Side-chain replacements in a minibinder against AF_0739.1

The target is the UPF0146 protein AF_0739.1 from Archaeoglobus fulgidus.

Target sequence: MFMLQIADYIAENYRGKVVEVGIGRFTAVAELLARRGFEVFATDVVERRAPEGCRFYVDDVTKPNLKIYEGASLIYSLRPPPELFSAIVEVSRKVGADCLIKPLYGDYMEARIVNYKGAQFYLIRRENYD

The site takes in the start of the target chain, Met1 to Leu4, and a helix bearing Ala28, Glu31, Leu32, Arg35 and Arg36. Loops add Phe26, Glu52, Arg79 and Tyr105, and a strand adds Lys102.

The 75-residue minibinder starts as: QPLTEAEFLAALAEGVQTIVSREMRSGMSRREMRAELRKQYPGLTEHQITQIVDTAIEDSKELKAEQAAGVIPAQ

Structure prediction before any mutation:
Amino acid sequence: MFMLQIADYIAENYRGKVVEVGIGRFTAVAELLARRGFEVFATDVVERRAPEGCRFYVDDVTKPNLKIYEGASLIYSLRPPPELFSAIVEVSRKVGADCLIKPLYGDYMEARIVNYKGAQFYLIRRENYD
Amino acid sequence: QPLTEAEFLAALAEGVQTIVSREMRSGMSRREMRAELRKQYPGLTEHQITQIVDTAIEDSKELKAEQAAGVIPAQ
């Protein structure tokens, strides 16, 4: 039950605007956060129907429209390709948001690992950029 | 009758665990997952069923990768 626990972690530790990079077909985390009162933006490189209660934008995180991300307390991505990790971190750094990445098992990045009720993910807090 | 928010959250957590367990043991099509959830939780909307199914599939990806790496036994 990794993904629902990530949603609970975000709901306990963040408020306001959050952005999910690479929403894909899996919308449950974004929709749960919207139900809990978050302003949720979702992005993907292809057009998708906006998740329920969320806004959606086509955006390439390697060439981002930063306005999508401005004001976010957290930018997060669920199982992005490892090639996108640095771009997601860079957008988060530029707008002063924390960054949460849940990779597929076996994918690695040099960042703090959090274990929350059995879900493991990387977390970079905004005060730790640079 | 529609589920309350609390009833939905309970069905979401329980339904995901049930579907992941069956998917890992013997495989399960999306159609089978939906049919099982309709049977066990008759108050779910089709959108709520989709949320449970998609969450279970995402959680199964991690467990399948752990199996392939030899961290947990193959089924």

All structures and binding effects here are computed, and none is measured. Each trial is compared with the parent, meaning the best design up to that point.

In trial 1, Q48E+T55V is predicted to improve binding greatly. The starting design cannot be placed reliably on the target. Now, from binder helix 3, Glu48 forms a salt bridge with target Arg35, and Val55 rests against target Leu4 and Phe26. Valine has a methyl where threonine has a hydroxyl, which should suit those nonpolar neighbors, but this trial cannot divide the credit. Both replacements are carried forward.

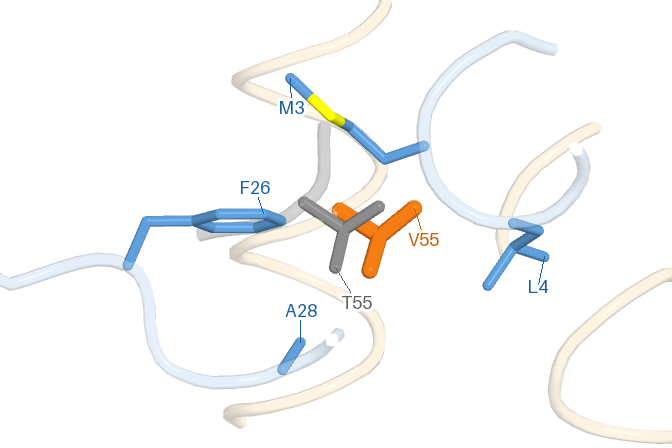
T55V beside target Met3, Leu4, Phe26 and Ala28, with the old side chain gray, the new one orange and target residues blue. In every panel, a dashed line is a polar contact in that particular model; the text follows the consensus of the predictions, so the two can differ.

In trial 2, with L63I, the complex is expected to form about as readily as before. Leucine and isoleucine at this helix 3 position both lie against target Phe2, so the contact seems indifferent to where the side chain branches. The parent keeps Leu63.

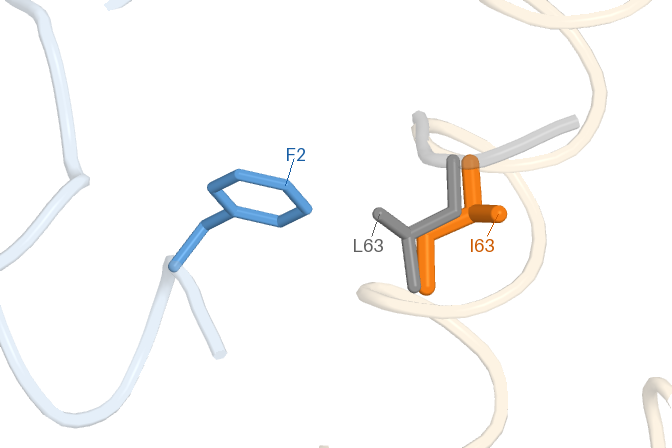
L63I beside target Phe2.

Trial 3 checks T50S+P73K in silico, and it looks like a downgrade. Neither binder position, 50 in helix 3 or 73 in a loop, holds a lasting target contact before or after. Elsewhere, binder Glu5 switches its salt bridge from target Arg35 to Arg36, and binder Glu58 leaves target Met3. These shifts do not clearly explain the loss, and neither replacement can be singled out. Both are dropped.

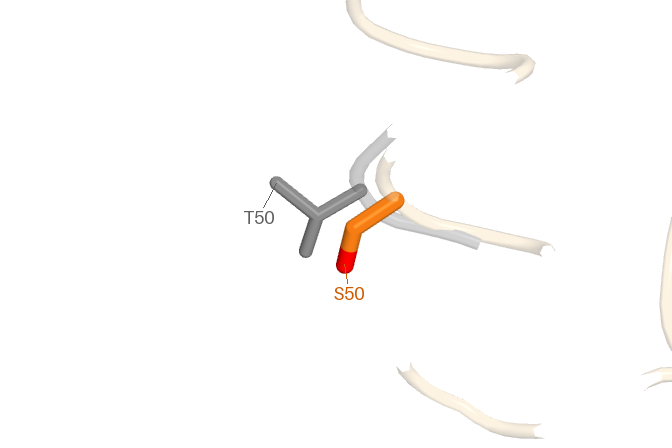
T50S, with no target residue near enough to draw.

When V71Q is modeled in trial 4, the complex is essentially unaffected. This binder loop residue only grazes target Tyr105 as either valine or glutamine, so its polarity probably matters little. Val71 stays.

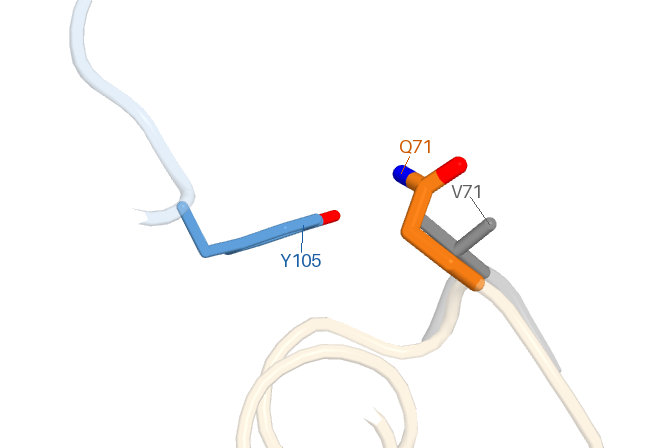
V71Q beside target Tyr105.

In trial 5, predicted binding strength for the E66M variant is higher than for the parent. Both side chains reach from binder helix 3 to target Tyr105. An uncharged residue plausibly suits that aromatic ring better, since a carboxylate pays a price for being shielded from water. Met66 joins the parent.

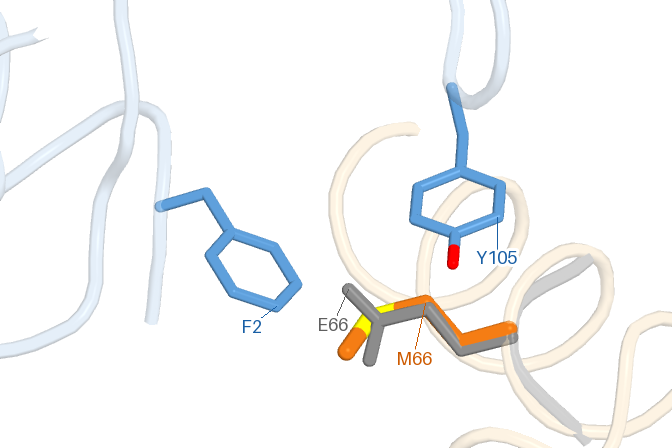
E66M beside target Phe2 and Tyr105.

In trial 6, F8E probably impairs predicted binding. Phe8, in binder helix 1, leans on target Leu32 and Arg35, whereas glutamate finds no steady partner, despite the arginine's opposite charge. Binder Val55 also loses target Phe26. Giving up nonpolar packing is the likely cost, and Phe8 is retained.

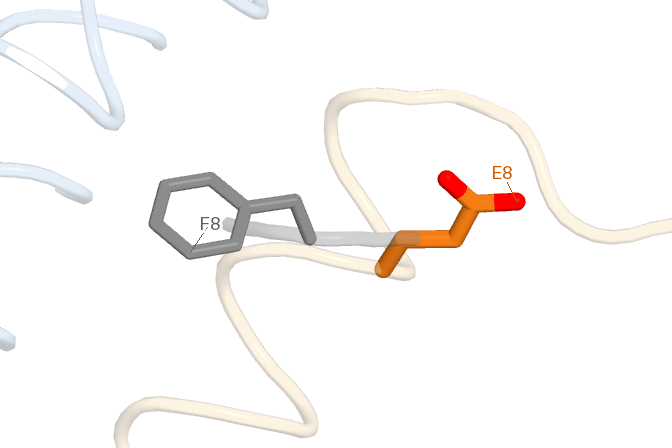
F8E, with the old binder laid onto the new pose and no target residue near enough to draw.

In trial 7, if the binder undergoes F8W, the complex is expected to form less readily. Tryptophan keeps the contact with target Arg35 but loses target Leu32. Both replacements at this position give up Leu32, which suggests that the fit of the phenyl ring matters and that being aromatic is not enough. The parent is unchanged.

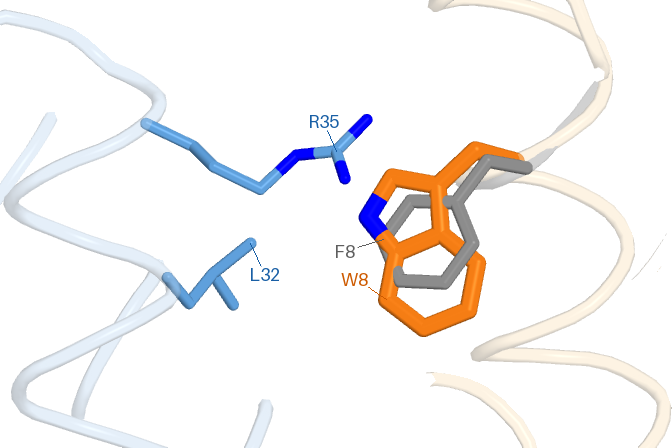
F8W beside target Leu32 and Arg35.

Trial 8 checks M66Q+V71Q in silico, and it looks like a wash. Binder Gln66 lies against target Tyr105 as methionine does, and binder Gln71 only brushes it. Since V71Q alone is neutral, glutamine appears to serve about as well as methionine at 66. The benefit of E66M may therefore come mostly from removing the charge. Neither replacement is kept.

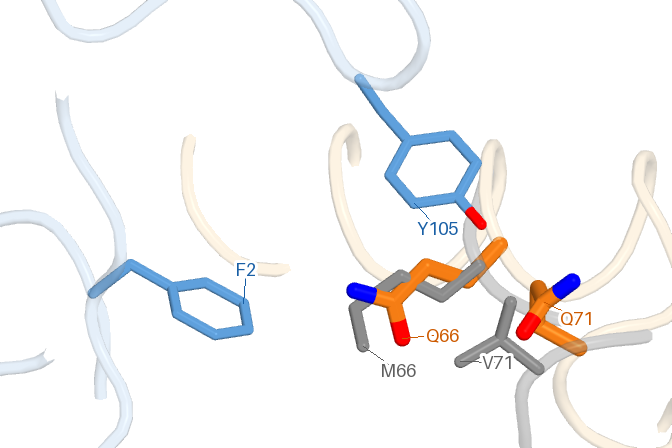
M66Q+V71Q beside target Phe2 and Tyr105.

When S21D is modeled in trial 9, the complex is about as stable as before. Neither serine nor aspartate at this helix 1 position stays in touch with the target, so the added charge presumably has little to act on. Ser21 remains.

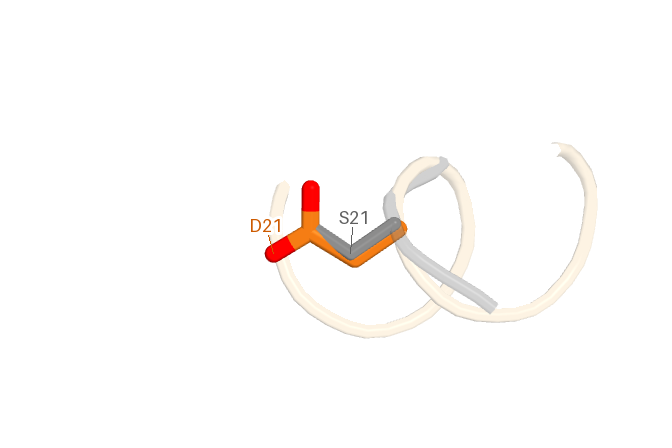
S21D, with no target residue near enough to draw.

In trial 10, computed binding strength for the L12A variant is slightly higher than for the parent. Leu12, in binder helix 1, presses on target Leu4 and Leu32, while alanine scarcely reaches Leu4. Binder Glu5 gains a salt bridge to target Arg36. Reduced packing does not itself explain a gain, though a smaller residue may let the helix settle more comfortably. Ala12 is carried forward.

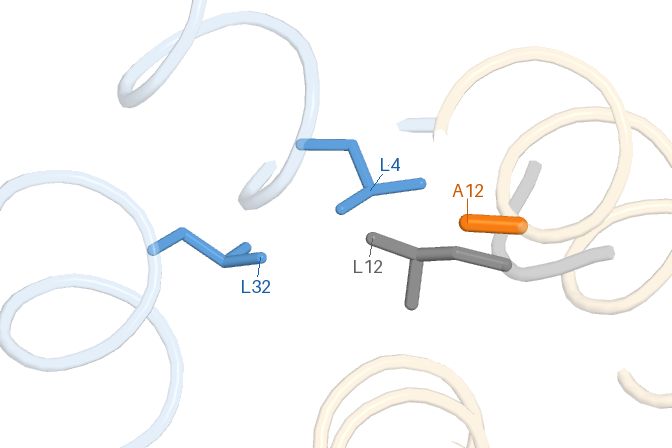
L12A beside target Leu4 and Leu32.

In trial 11, Q51I is predicted to improve binding. Gln51, in binder helix 3, hydrogen-bonds to target Glu31, whereas isoleucine sits against target Leu32. A surface hydrogen bond competes with water and often yields little, so covering the leucine may be the better bargain. Binder Glu58 also gains packing with target Arg79, while the bridge from binder Glu5 to target Arg36 disappears. Ile51 enters the parent.

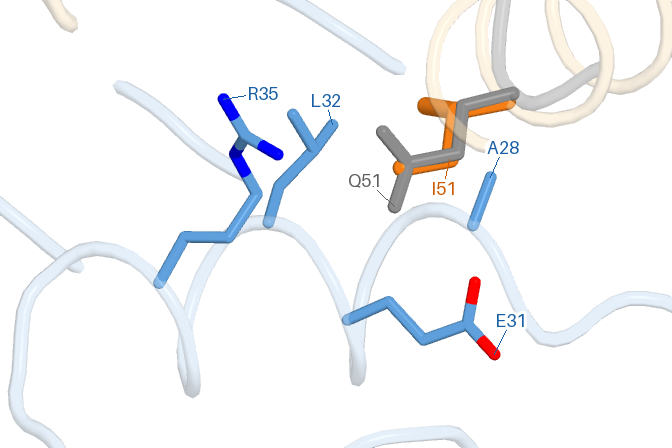
Q51I beside target Ala28, Glu31, Leu32 and Arg35.

In trial 12, with L9R, the complex is expected to form about as readily as the parent's. Leu9, in binder helix 1, touches target Arg36. Arginine keeps that contact and adds a salt bridge to target Asp8, but it also puts a positive charge beside Arg36. Attraction and repulsion may cancel, and Leu9 stays.

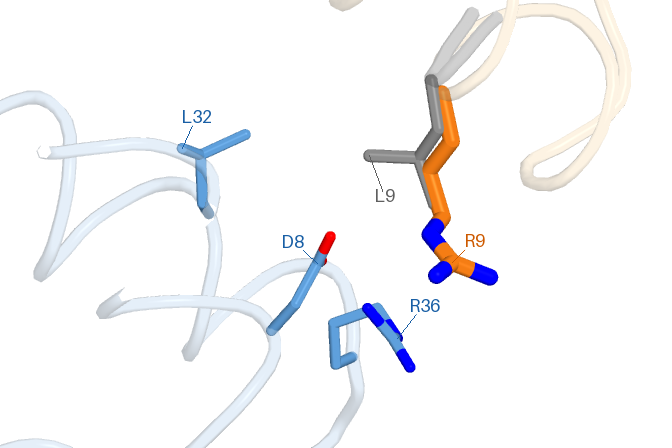
L9R beside target Asp8, Leu32 and Arg36.

Trial 13 checks V55W in silico, and it looks like a severe downgrade. Tryptophan still meets target Leu4 and Phe26, but the binder shifts. Its Phe8 comes away from target Leu32 and Arg35, and its Glu5 trades target Arg35 for Arg36. The indole seems too large for the space valine fills, so Val55 is retained.

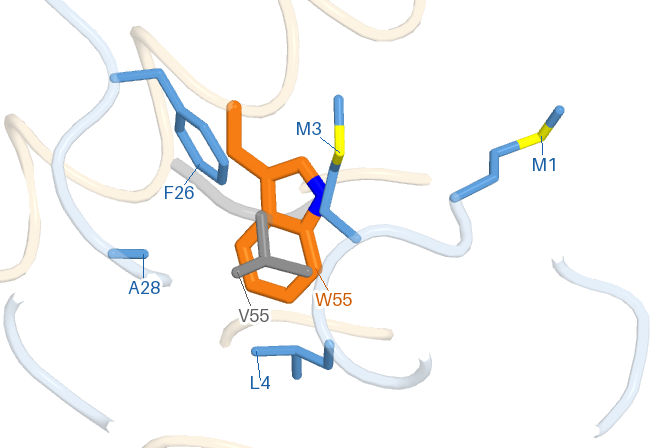
V55W beside target Met1, Met3, Leu4, Phe26 and Ala28.

When Q17F is modeled in trial 14, the stability of the complex hardly changes. Gln17, in binder helix 1, only skims target Met1, while phenylalanine packs against it, as binder Val20 now does too. The chain terminus may be too mobile to reward extra contact. The parent keeps Gln17.

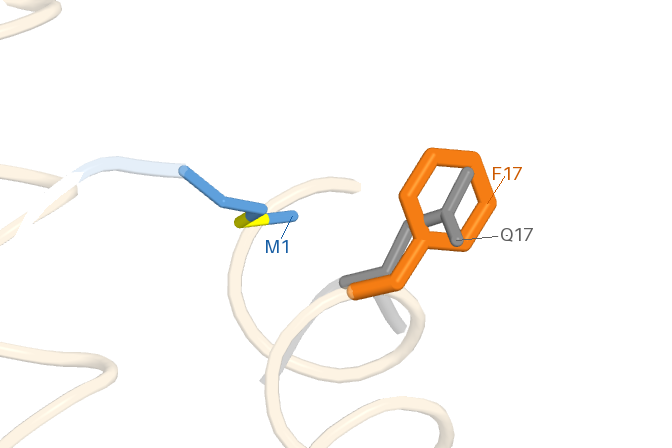
Q17F beside target Met1.

In trial 15, predicted binding strength for the E48Q variant is about level with the parent's. Restoring the starting glutamine removes the salt bridge to target Arg35 and leaves only a glancing contact. The bridge thus seems dispensable, which points to T55V as the main contributor in trial 1, although the parent has changed since then. Glu48 stays.

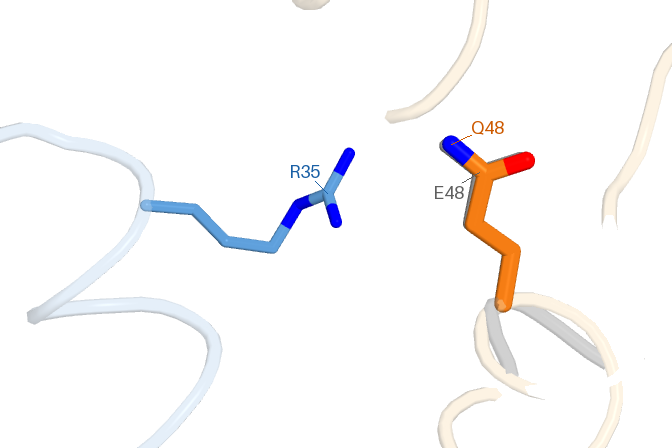
E48Q beside target Arg35.

In trial 16, E62I is predicted to impair binding severely. Glu62, in binder helix 3, lies against target Phe2 and forms salt bridges with target Arg79 and Lys102. Isoleucine cannot pair with these charges, and the binder adopts a different pose, with its Ile62 against target Gly118. The glutamate probably helps fix the binder's orientation, and it is retained.

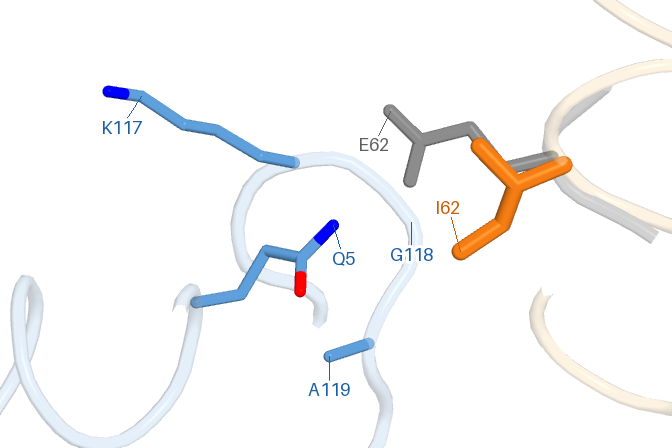
E62I beside target Gln5, Lys117, Gly118 and Ala119, with the old binder laid onto the new pose.

In trial 17, if the binder undergoes V55Y, the complex is expected to form far less readily. Tyrosine keeps target Leu4 and Phe26, adds target Met3, Ala28 and Val29, and hydrogen-bonds to the Ala28 backbone. Yet binder Phe8 loses target Leu32, and binder Val16 loses target Leu4. As with tryptophan, a bulky ring here seems to disturb the packing of helix 1, whatever it gains locally. Val55 stays.

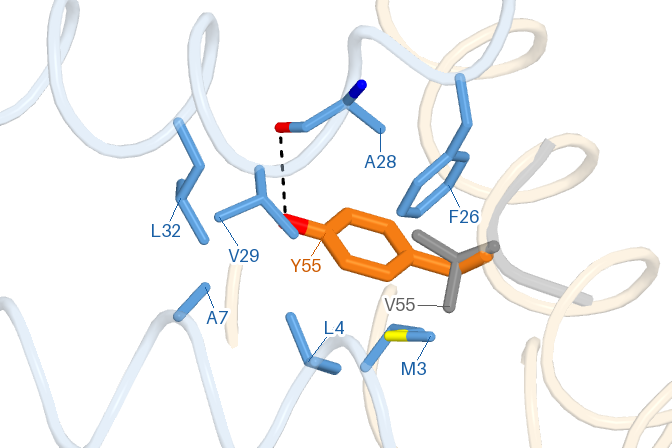
V55Y beside target Met3, Leu4, Ala7, Phe26, Ala28, Val29 and Leu32.

Trial 18 checks D54W in silico, and it looks like an even trade. Asp54, in binder helix 3, rests on target Phe26, and tryptophan extends that contact to target Ala28. Unlike neighboring position 55, this one apparently has room for a large ring, though the added surface brings no clear benefit. Asp54 remains.

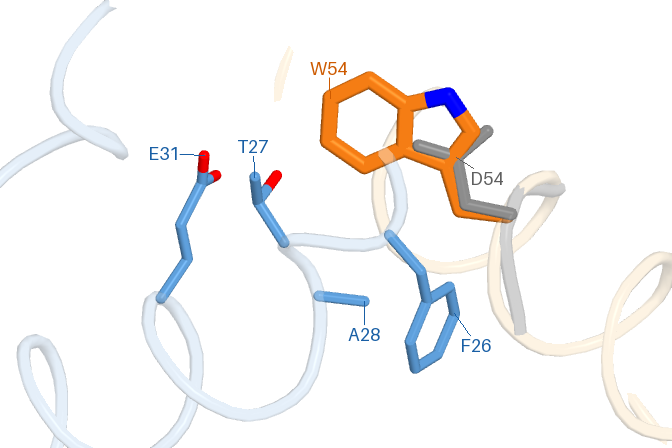
D54W beside target Phe26, Thr27, Ala28 and Glu31.

The best design overall is that of trial 11, L12A+Q48E+Q51I+T55V+E66M. It ranks far above the start, and its interface is predicted with confidence.

Its sequence is: QPLTEAEFLAAAAEGVQTIVSREMRSGMSRREMRAELRKQYPGLTEHEITIIVDVAIEDSKELKAMQAAGVIPAQ

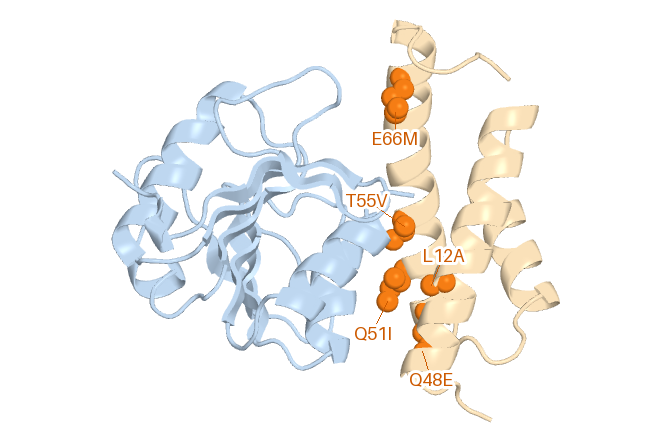
The whole final complex, with the target pale blue, the binder pale orange and side chains that differ from the start as orange spheres.

The predictions favor a binder that lays helix 3 across the site with a compact nonpolar residue, valine, at 55 against target Leu4 and Phe26, and a glutamate at 62 paired with target Arg79 and Lys102. They also favor isoleucine at 51 against target Leu32, and an uncharged methionine or glutamine at 66 against target Tyr105. In the final model, binder Glu58 bridges to target Arg79 and binder Asp59 hydrogen-bonds to the backbone of target Phe2 and Met3, though no trial tests either. On helix 1, the preference is for phenylalanine at 8, against target Leu32 and Arg35, and slightly for alanine at 12.

The changes the predictions disfavor most are a large aromatic at binder position 55 and a nonpolar substitute for binder Glu62. Tryptophan at 8, probably glutamate there too, and the T50S+P73K pair are also best avoided. The replacements tried at binder positions 9, 17, 21, 48, 54, 63 and 71 make little computed difference, even where they add a contact or remove a salt bridge.